The target is the UPF0102 protein HKN81_01090 from a Gammaproteobacteria bacterium.

Target sequence: MAEHLESGRGAERLARTRLERGGLSWIASNYRCRLGELDLVMSDDATLVVVEVRYRRSTRLMNPCETLTAPKLRRVALATRHFVQRHRRWRDAPVRFDVVGIHGPLNDARMNWIRGAFTIDNL

Starting nanobody, numbered sequentially along the chain: EVQLVESGGGLVQAGGSLRLSCAASGSIPSDNSMGWYRQAPGKQRVVVASIGTSGGTIYSNSVKGRFTISRDNAKNTVYLQMNSLKPEDTAVYYCWLKIGVLFQYWGQGTQVTVSS

Modelled complex:
């Protein structure tokens, strides 16, 4: 089944909706460059917020940050750099990295939004 | 290694003013951003203002018109002039430095207390 591709798009839409209800404003989805991809780019007042969406069909609760690997974080960092270079209004803004974990079937999913889930200062 | 040293916090009556300063030292590229975060008791740390070396500024909506951020590029020092202070501005204020896009550093913080 193509469940994986459909689940990823569905999870991203759920995450965006949850973040907007939490007061964030949408800027971009699925931003791609040669070096990486960003799932969601949002703003929170004066802060640029880069959001990684992690979906698992399993209903087992776990910290979604535990599955983020150093190579993945490096790719997120590079894509964020590329985004900021192309969107100069955000050049001097603080940057925050959030994770939204989504568990279970998409029609009955549970979400865990972790603000400031990681930093890139050592990459 | 980067170090941030804040100063200028204290106790002030509502309607008063304070000026915070923060000197950054260490290996700091000329293209950087500096600014301020604050954390009120029981609350999350939130942005107050930031400023780039080219003078571009960004302010939280909660402080626009009352706070002014400035910097001295030669000293890698950022300032926050806080006017018309309210009890809601009571927080620990953290100096913030961003190098490049992603390397972010925070100071130890300085307490600002605004009494009614």
């Amino acid at each position: 089944m193509a469940e994986h591709l459909e689940s990823g798009r569905g999870a991203e839409r759920l995450a965006r909706t949850r973040l907007e209800r939490g007061g964030l404003s949408w800027i971009a989805s699925n931003y791609r460059c040669r070096l990486g991809e960003l799932d969601l780019v949002m703003s929170d007042d004066a802060t640029l917020v880069v959001v990684e969406v992690r979906y698992r069909r399993s209903t087992r609760l776990m910290n979604p940050c535990e599955t983020l690997t150093a190579p993945k974080l490096r790719r997120v960092a590079l894509a964020t750099r590329h985004f900021v270079q192309r969107h100069r209004r955000w050049r001097d803004a603080p940057v925050r990295f959030d994770v939204v974990g989504i568990h279970g079937p998409l029609n009955d999913a549970r979400m865990n939004w972790i603000r400031g889930a990681f930093t890139i200062d050592n990459l | 290694e980067v170090q941030l040293v804040e100063s200028g916090g204290g106790l002030v009556q509502a309607g008063g003013s304070l000026r915070l300063s923060c000197a950054a030292s260490g290996s700091i590229p000329s293209d950087n951003s500096m600014g301020w975060y604050r954390q009120a008791p029981g609350k999350q740390r939130v942005v107050v203002a930031s400023i780039g070396t080219s003078g571009g500024t960004i302010y939280s909506n909660s402080v626009k018109g009352r706070f002014t951020i400035s910097r001295d590029n030669a000293k890698n020092t950022v300032y926050l002039q806080m006017n018309s202070l309210k009890p809601e501005d009571t927080a620990v204020y953290y100096c913030w430095l961003k190098i490049g896009v992603l390397f972010q550093y925070w100071g130890q913080g300085t307490q600002v207390t605004v009494s009614s």

All structures and binding effects here are a prediction model's best guesses, not measurements.

In the S54T+K98Q variant, the binder's predicted hold on the target is about the same. In CDR3, K98 hydrogen-bonds to the backbone of target R91 and A93, while Q98 reaches that of A93 and V95, so a neutral donor can apparently do similar work. In CDR2, T54 only grazes target D92. The starting design remains the incumbent.

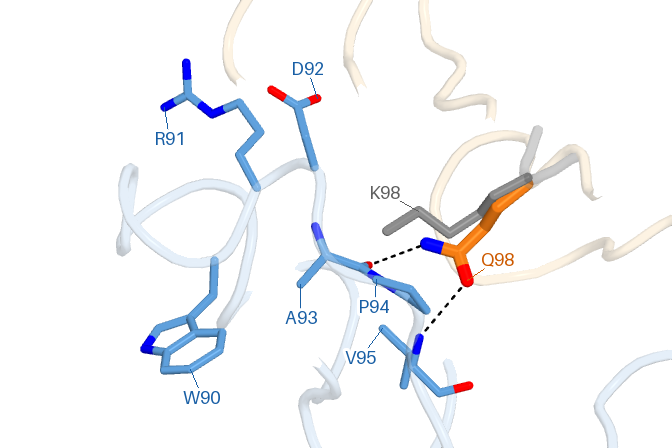
K98Q beside target residues W90 to V95, with the old side chain gray, the new one orange and the target blue. Here and below, any dashes link polar atoms that lie close in one sampled model; the discussion ignores those that don't recur across predictions.

For the G56S variant, binding probably improves, and it becomes the incumbent. This CDR2 position only brushes target D92 with either residue, so the contacts do not explain the gain. Serine might restrict the loop's flexibility.

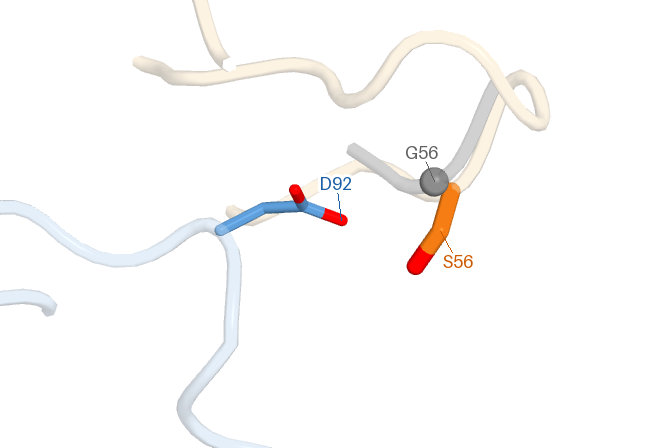
G56S and target D92.

The model says S33H+Y59T greatly weakens the interface, leaving no reliable placement of the binder. In CDR1, S33 hydrogen-bonds to and rests against target D92, whereas Y59 in CDR2 only skims target D45 and A46. Crowding by the histidine ring is plausible, but either mutation could be responsible, and both are dropped.

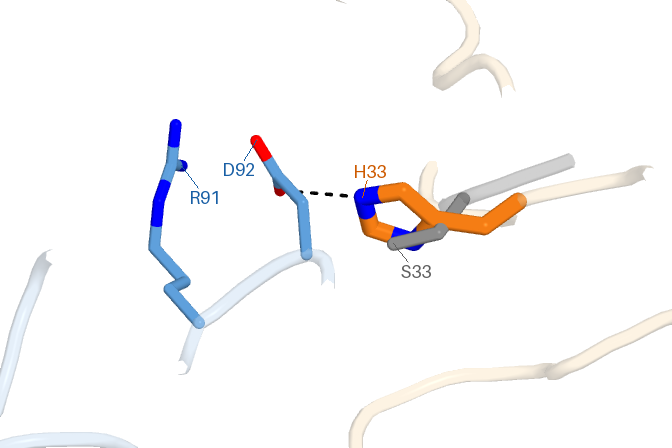
S33H with target R91 and D92.

The S50Q+I58S change seems to hurt badly, and the model cannot settle on a complex. Both positions lie in CDR2: S50 hydrogen-bonds to the backbone of target D92, and I58 covers target A46 and A93. Lengthening a short donor and shrinking a hydrophobic side chain could each spoil this fit. The incumbent stands.

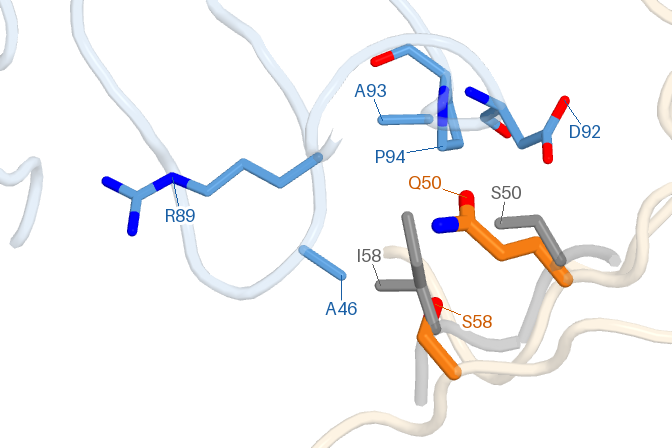
S50Q+I58S near target A46, R89, D92, A93 and P94.

Applied to this binder, Y59S is predicted to be roughly neutral and is not kept. Tyrosine lies at the fringe of target D45 and A46, and serine still grazes A46. The aromatic ring appears to contribute little here.

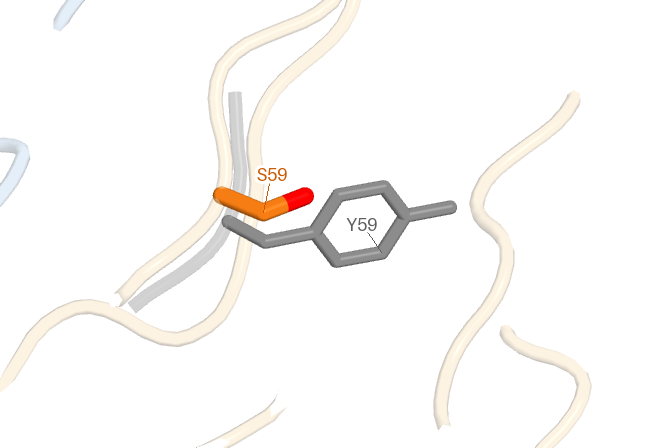
Y59S, with no target residue near enough to be drawn.

With L102V+F103L in place, predicted binding rises, giving a new incumbent. In CDR3, L102 sits against target A77, T80, F97 and I120; the shorter V102 gives up A77 but picks up L123. F103 has no consistent contact in the previous incumbent, whereas L103 lies against target I120, D121 and N122. Binder Q104 also settles against target V95, although framework S60 loses its hydrogen bond to target D45. Together, the smaller side chains may fit the target's C-terminal segment better.

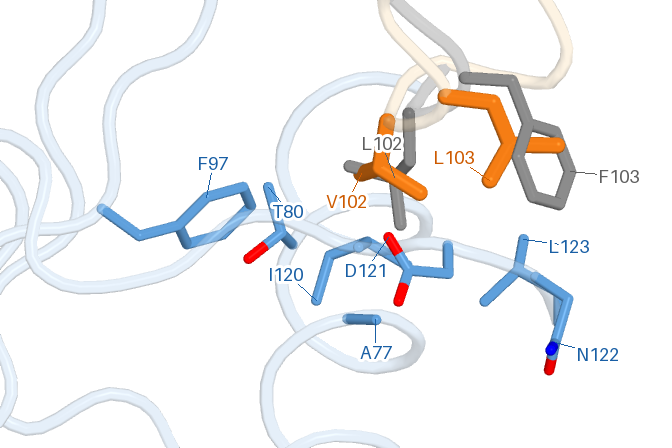
L102V+F103L among target A77, T80, F97 and I120 to L123.

In the I58Q+L103H variant, the modelled hold on the target is much weaker, so the incumbent stays. Q58 keeps target A93 and hydrogen-bonds to the backbone of R89, but leaves A46. H103 trades the packing against target I120, D121 and N122 for a hydrogen bond to R81. Binder N61 also loses its bond to target D45, and V102 its contact with L123. The new polar contacts evidently fail to repay what is lost.

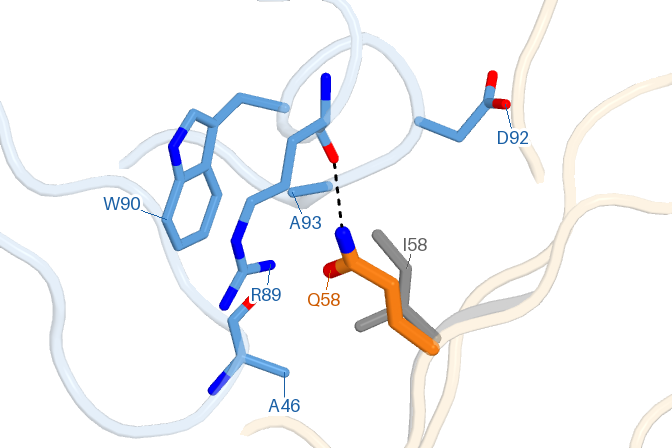
I58Q with target A46, R89, W90, D92 and A93.

For the S33V+G100W variant, binding probably persists unchanged, and it is not adopted. V33 still rests on target D92 but cannot hydrogen-bond to it, while binder S56 now does. In CDR3, G100 only skims target R81 and L123, whereas W100 lies against L123. Binder V47, W96 and Q104 each lose some packing, so gains and losses may cancel.

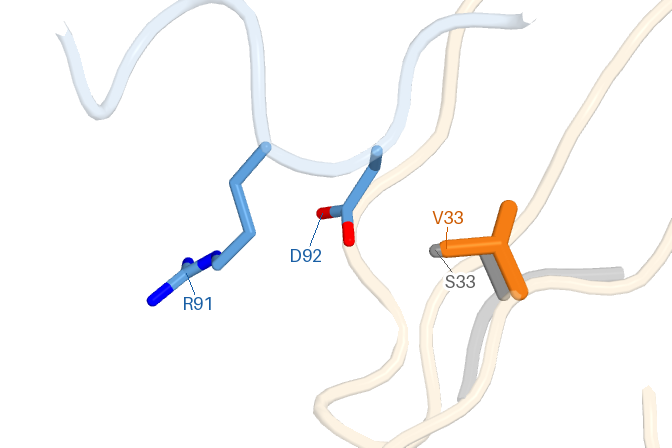
S33V beside target R91 and D92.

The model says I58W+Y59R severely weakens the interface, with no credible docking left. I58 fits against target A46 and A93, where tryptophan may be too bulky, while arginine adds charge at a position that hardly meets the target. Their effects cannot be separated, and neither is kept.

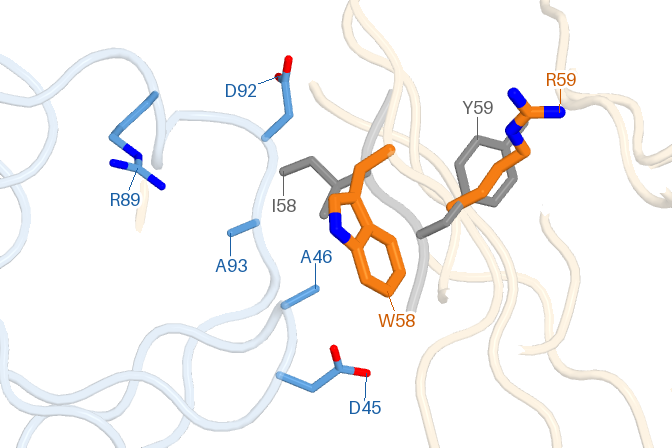
I58W+Y59R near target D45, A46, R89, D92 and A93.

The S56D change seems to do little to predicted binding. Serine only brushes target D92, and aspartate brings a like charge close to it, while binder I58 gains contact with D92. Any repulsion may be softened by solvent at this edge of the interface. S56 stays.

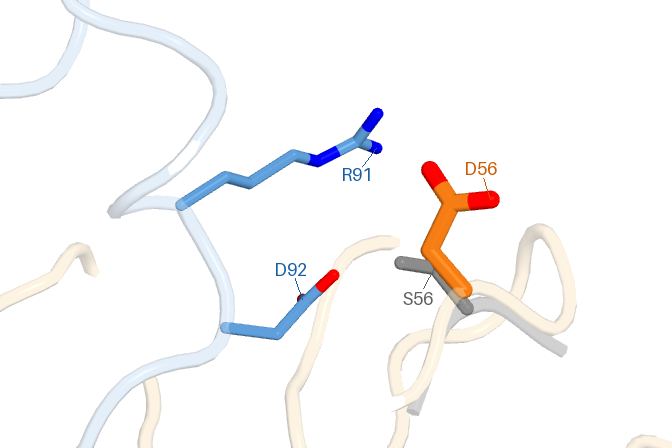
S56D with target R91 and D92.

Applied to this binder, S33I+V102F is predicted to be highly detrimental, and no dependable complex emerges. Isoleucine removes the hydroxyl that bonds to target D92, and phenylalanine puts a rigid ring where valine nestles among target T80, F97, I120 and L123. Either enlargement could overfill its site, and both are discarded.

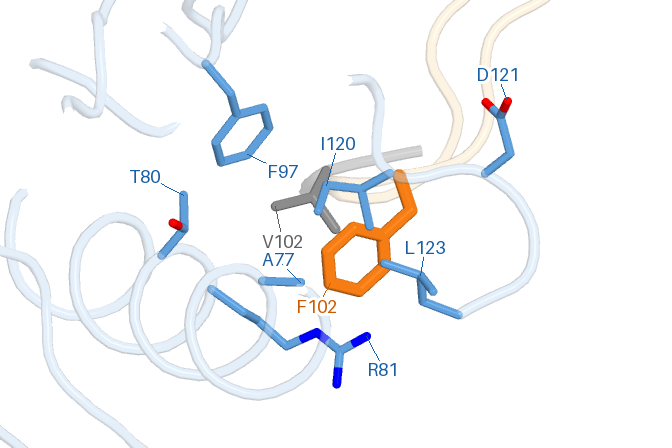
V102F among target A77, T80, R81, F97, I120, D121 and L123.

With S50H in place, predicted binding falls sharply, and the binder has no convincing position on the target. This single mutation isolates position 50. Serine's small hydroxyl reaches the backbone of target D92, and a ring probably cannot fit that space. The earlier loss with S50Q+I58S is consistent with such a size limit, and S50 is retained.

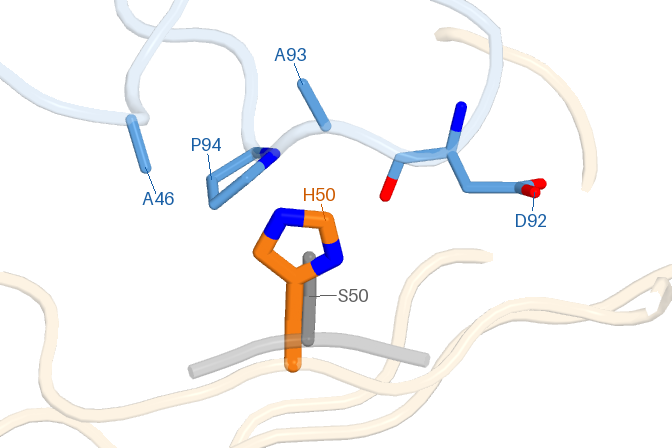
S50H beside target A46, D92, A93 and P94.

In the S33R+V101Q variant, the predicted hold is far weaker, again without a trustworthy complex. Arginine could in principle pair with target D92, but it is much longer than the serine bonded there. Glutamine makes CDR3 more polar where V101 leans on R81 and V84 of a target helix. The blame cannot be assigned, and the incumbent remains.

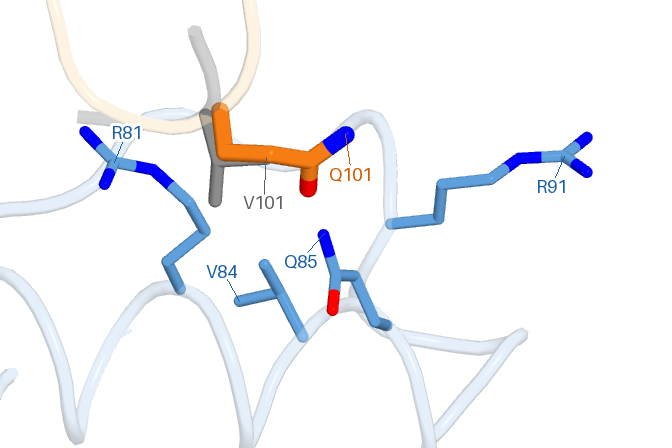
V101Q with target R81, V84, Q85 and R91.

For the I58S+Y59F variant, binding probably deteriorates, and it is set aside. S58 merely grazes target A46 and loses A93, whereas F59 skims A46 just as tyrosine does. Since position 59 tolerates even serine, the lost isoleucine packing is the likelier cause.

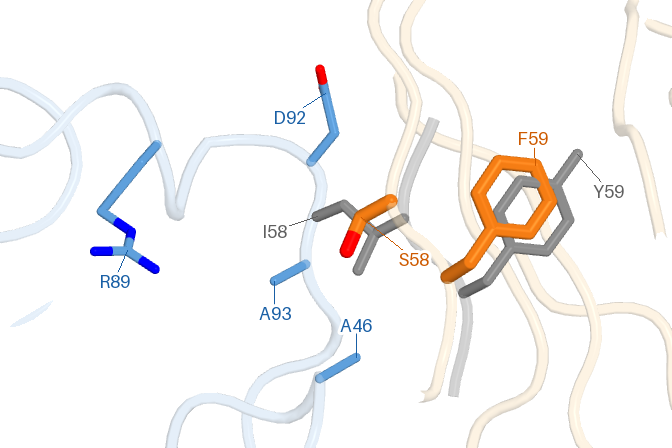
I58S+Y59F near target A46, R89, D92 and A93.

The model says Y59L+K98D drastically weakens the interface, and it finds no firm binding arrangement. Y59 is peripheral, but K98 donates hydrogen bonds to the backbone of target R91 and A93. Unlike glutamine, aspartate cannot donate, and it puts negative charge near target D92. That makes K98D the main suspect, though neither mutation is kept.

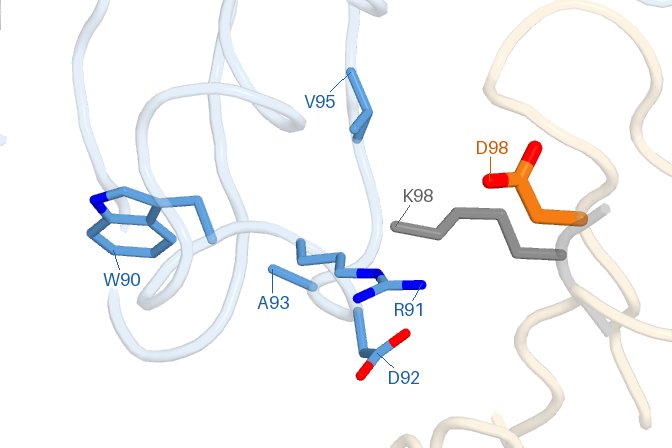
K98D beside target W90, R91, D92, A93 and V95.

The S33K+K98D change seems to hurt greatly, and the modelled binder shifts on the target. K33 takes over the backbone bonds to target R91 and A93, while D98 makes no lasting contact. Despite some new packing, binder W96 loses target A93, V101 loses V84 and V102 loses T80. Supplying the lysine from another loop apparently cannot preserve the fit, so the incumbent holds.

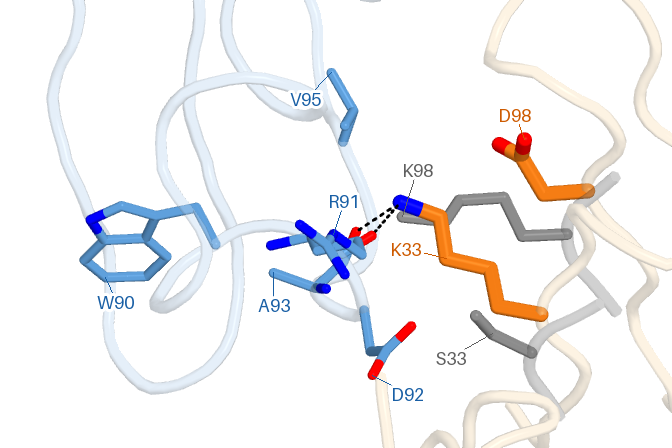
S33K+K98D with target W90, R91, D92, A93 and V95.

Applied to this binder, V102M is predicted to be detrimental. Methionine keeps target F97 and I120 and reaches A77, but gives up T80 and L123. Binder S60 regains its bond to target D45, yet L103 loses N122 and Q104 loses packing against V95. Like leucine, methionine reaches A77 and misses L123, suggesting that compact valine seats the loop better. V102 stays.

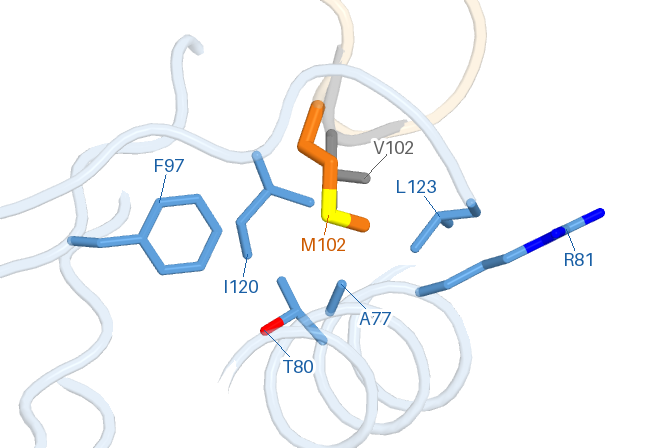
V102M among target A77, T80, R81, F97, I120 and L123.

With G100P in place, predicted binding falls steeply, and proline is rejected. Glycine's faint contacts with target R81 and L123 disappear, and binder W96, V101 and V102 lose packing against target A93, V84 and T80, respectively. Because tryptophan is tolerated here, the likely problem is proline's constrained backbone distorting CDR3 rather than its size.

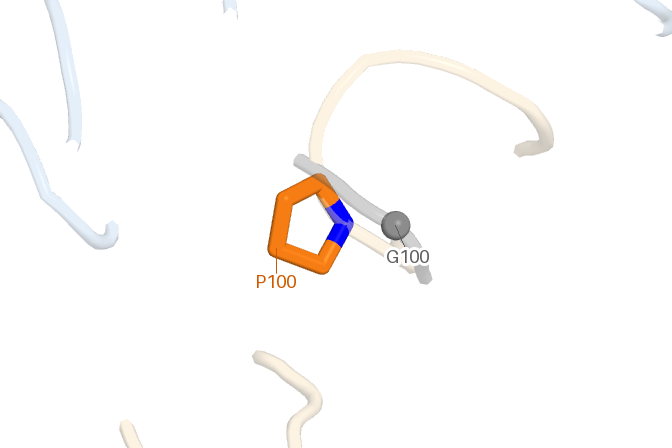
G100P, with no target residue close enough to be shown.

In the Y59W+G100W variant, the predicted hold on the target is stronger, and it becomes the incumbent. W59 only grazes target A46, as tyrosine does. W100 goes beyond glycine's faint contacts, lying against target L123 and hydrogen-bonding through its backbone to R81. Binder I58 adds target D92 and S60 regains D45, while V47 loses A46. The contacts point toward W100, but it gives no net gain alongside S33V and is never tested alone, so the credit belongs to the pair.

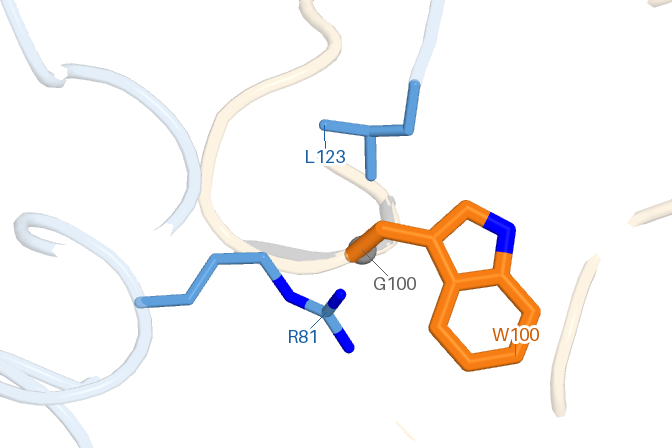
G100W with target R81 and L123.

This last incumbent is the best design overall. It carries G56S+Y59W+G100W+L102V+F103L, has a confidently modelled interface and is predicted to bind far better than the start.

Final sequence: EVQLVESGGGLVQAGGSLRLSCAASGSIPSDNSMGWYRQAPGKQRVVVASIGTSGSTIWSNSVKGRFTISRDNAKNTVYLQMNSLKPEDTAVYYCWLKIWVVLQYWGQGTQVTVSS

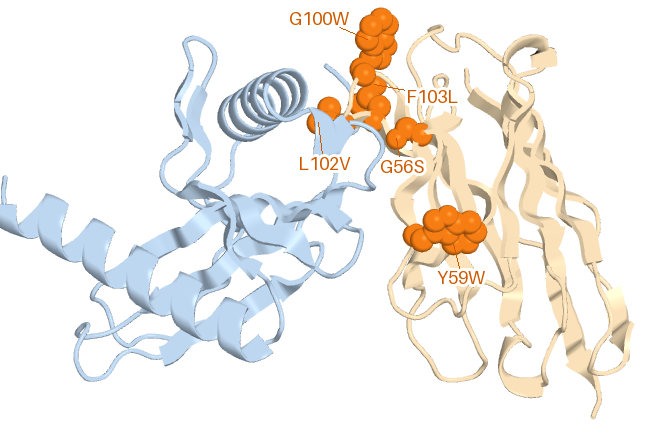
The whole final complex, with the target pale blue, the binder pale orange and the side chains that differ from the start as orange spheres.

For this target, the predictions favor a close fit to the stretch from R91 to V95. On the binder, that means a small residue at 33, serine at 50, isoleucine at 58 and a hydrogen-bond donor such as lysine or glutamine at 98. Binder Y37, V47 and W96 cover target P94, Q104 bonds to the backbone of V95, and S60 and N61 bond to D45, although none of these positions is varied.

Against the target's helix around T80 to V84, its F97 and its C-terminal segment, the predictions favor a hydrophobic CDR3, with tryptophan at 100, valine at 101 and 102, and leucine at 103. Binder positions 56 and 59 are more permissive, with serine and tryptophan in the best design. The clearest things to avoid are histidine at 50, proline at 100 and methionine at 102. Paired mutations also argue, less directly, against residues larger than valine at 33, replacing I58, aspartate at 98, a ring at 102 and polar side chains at 101 or 103.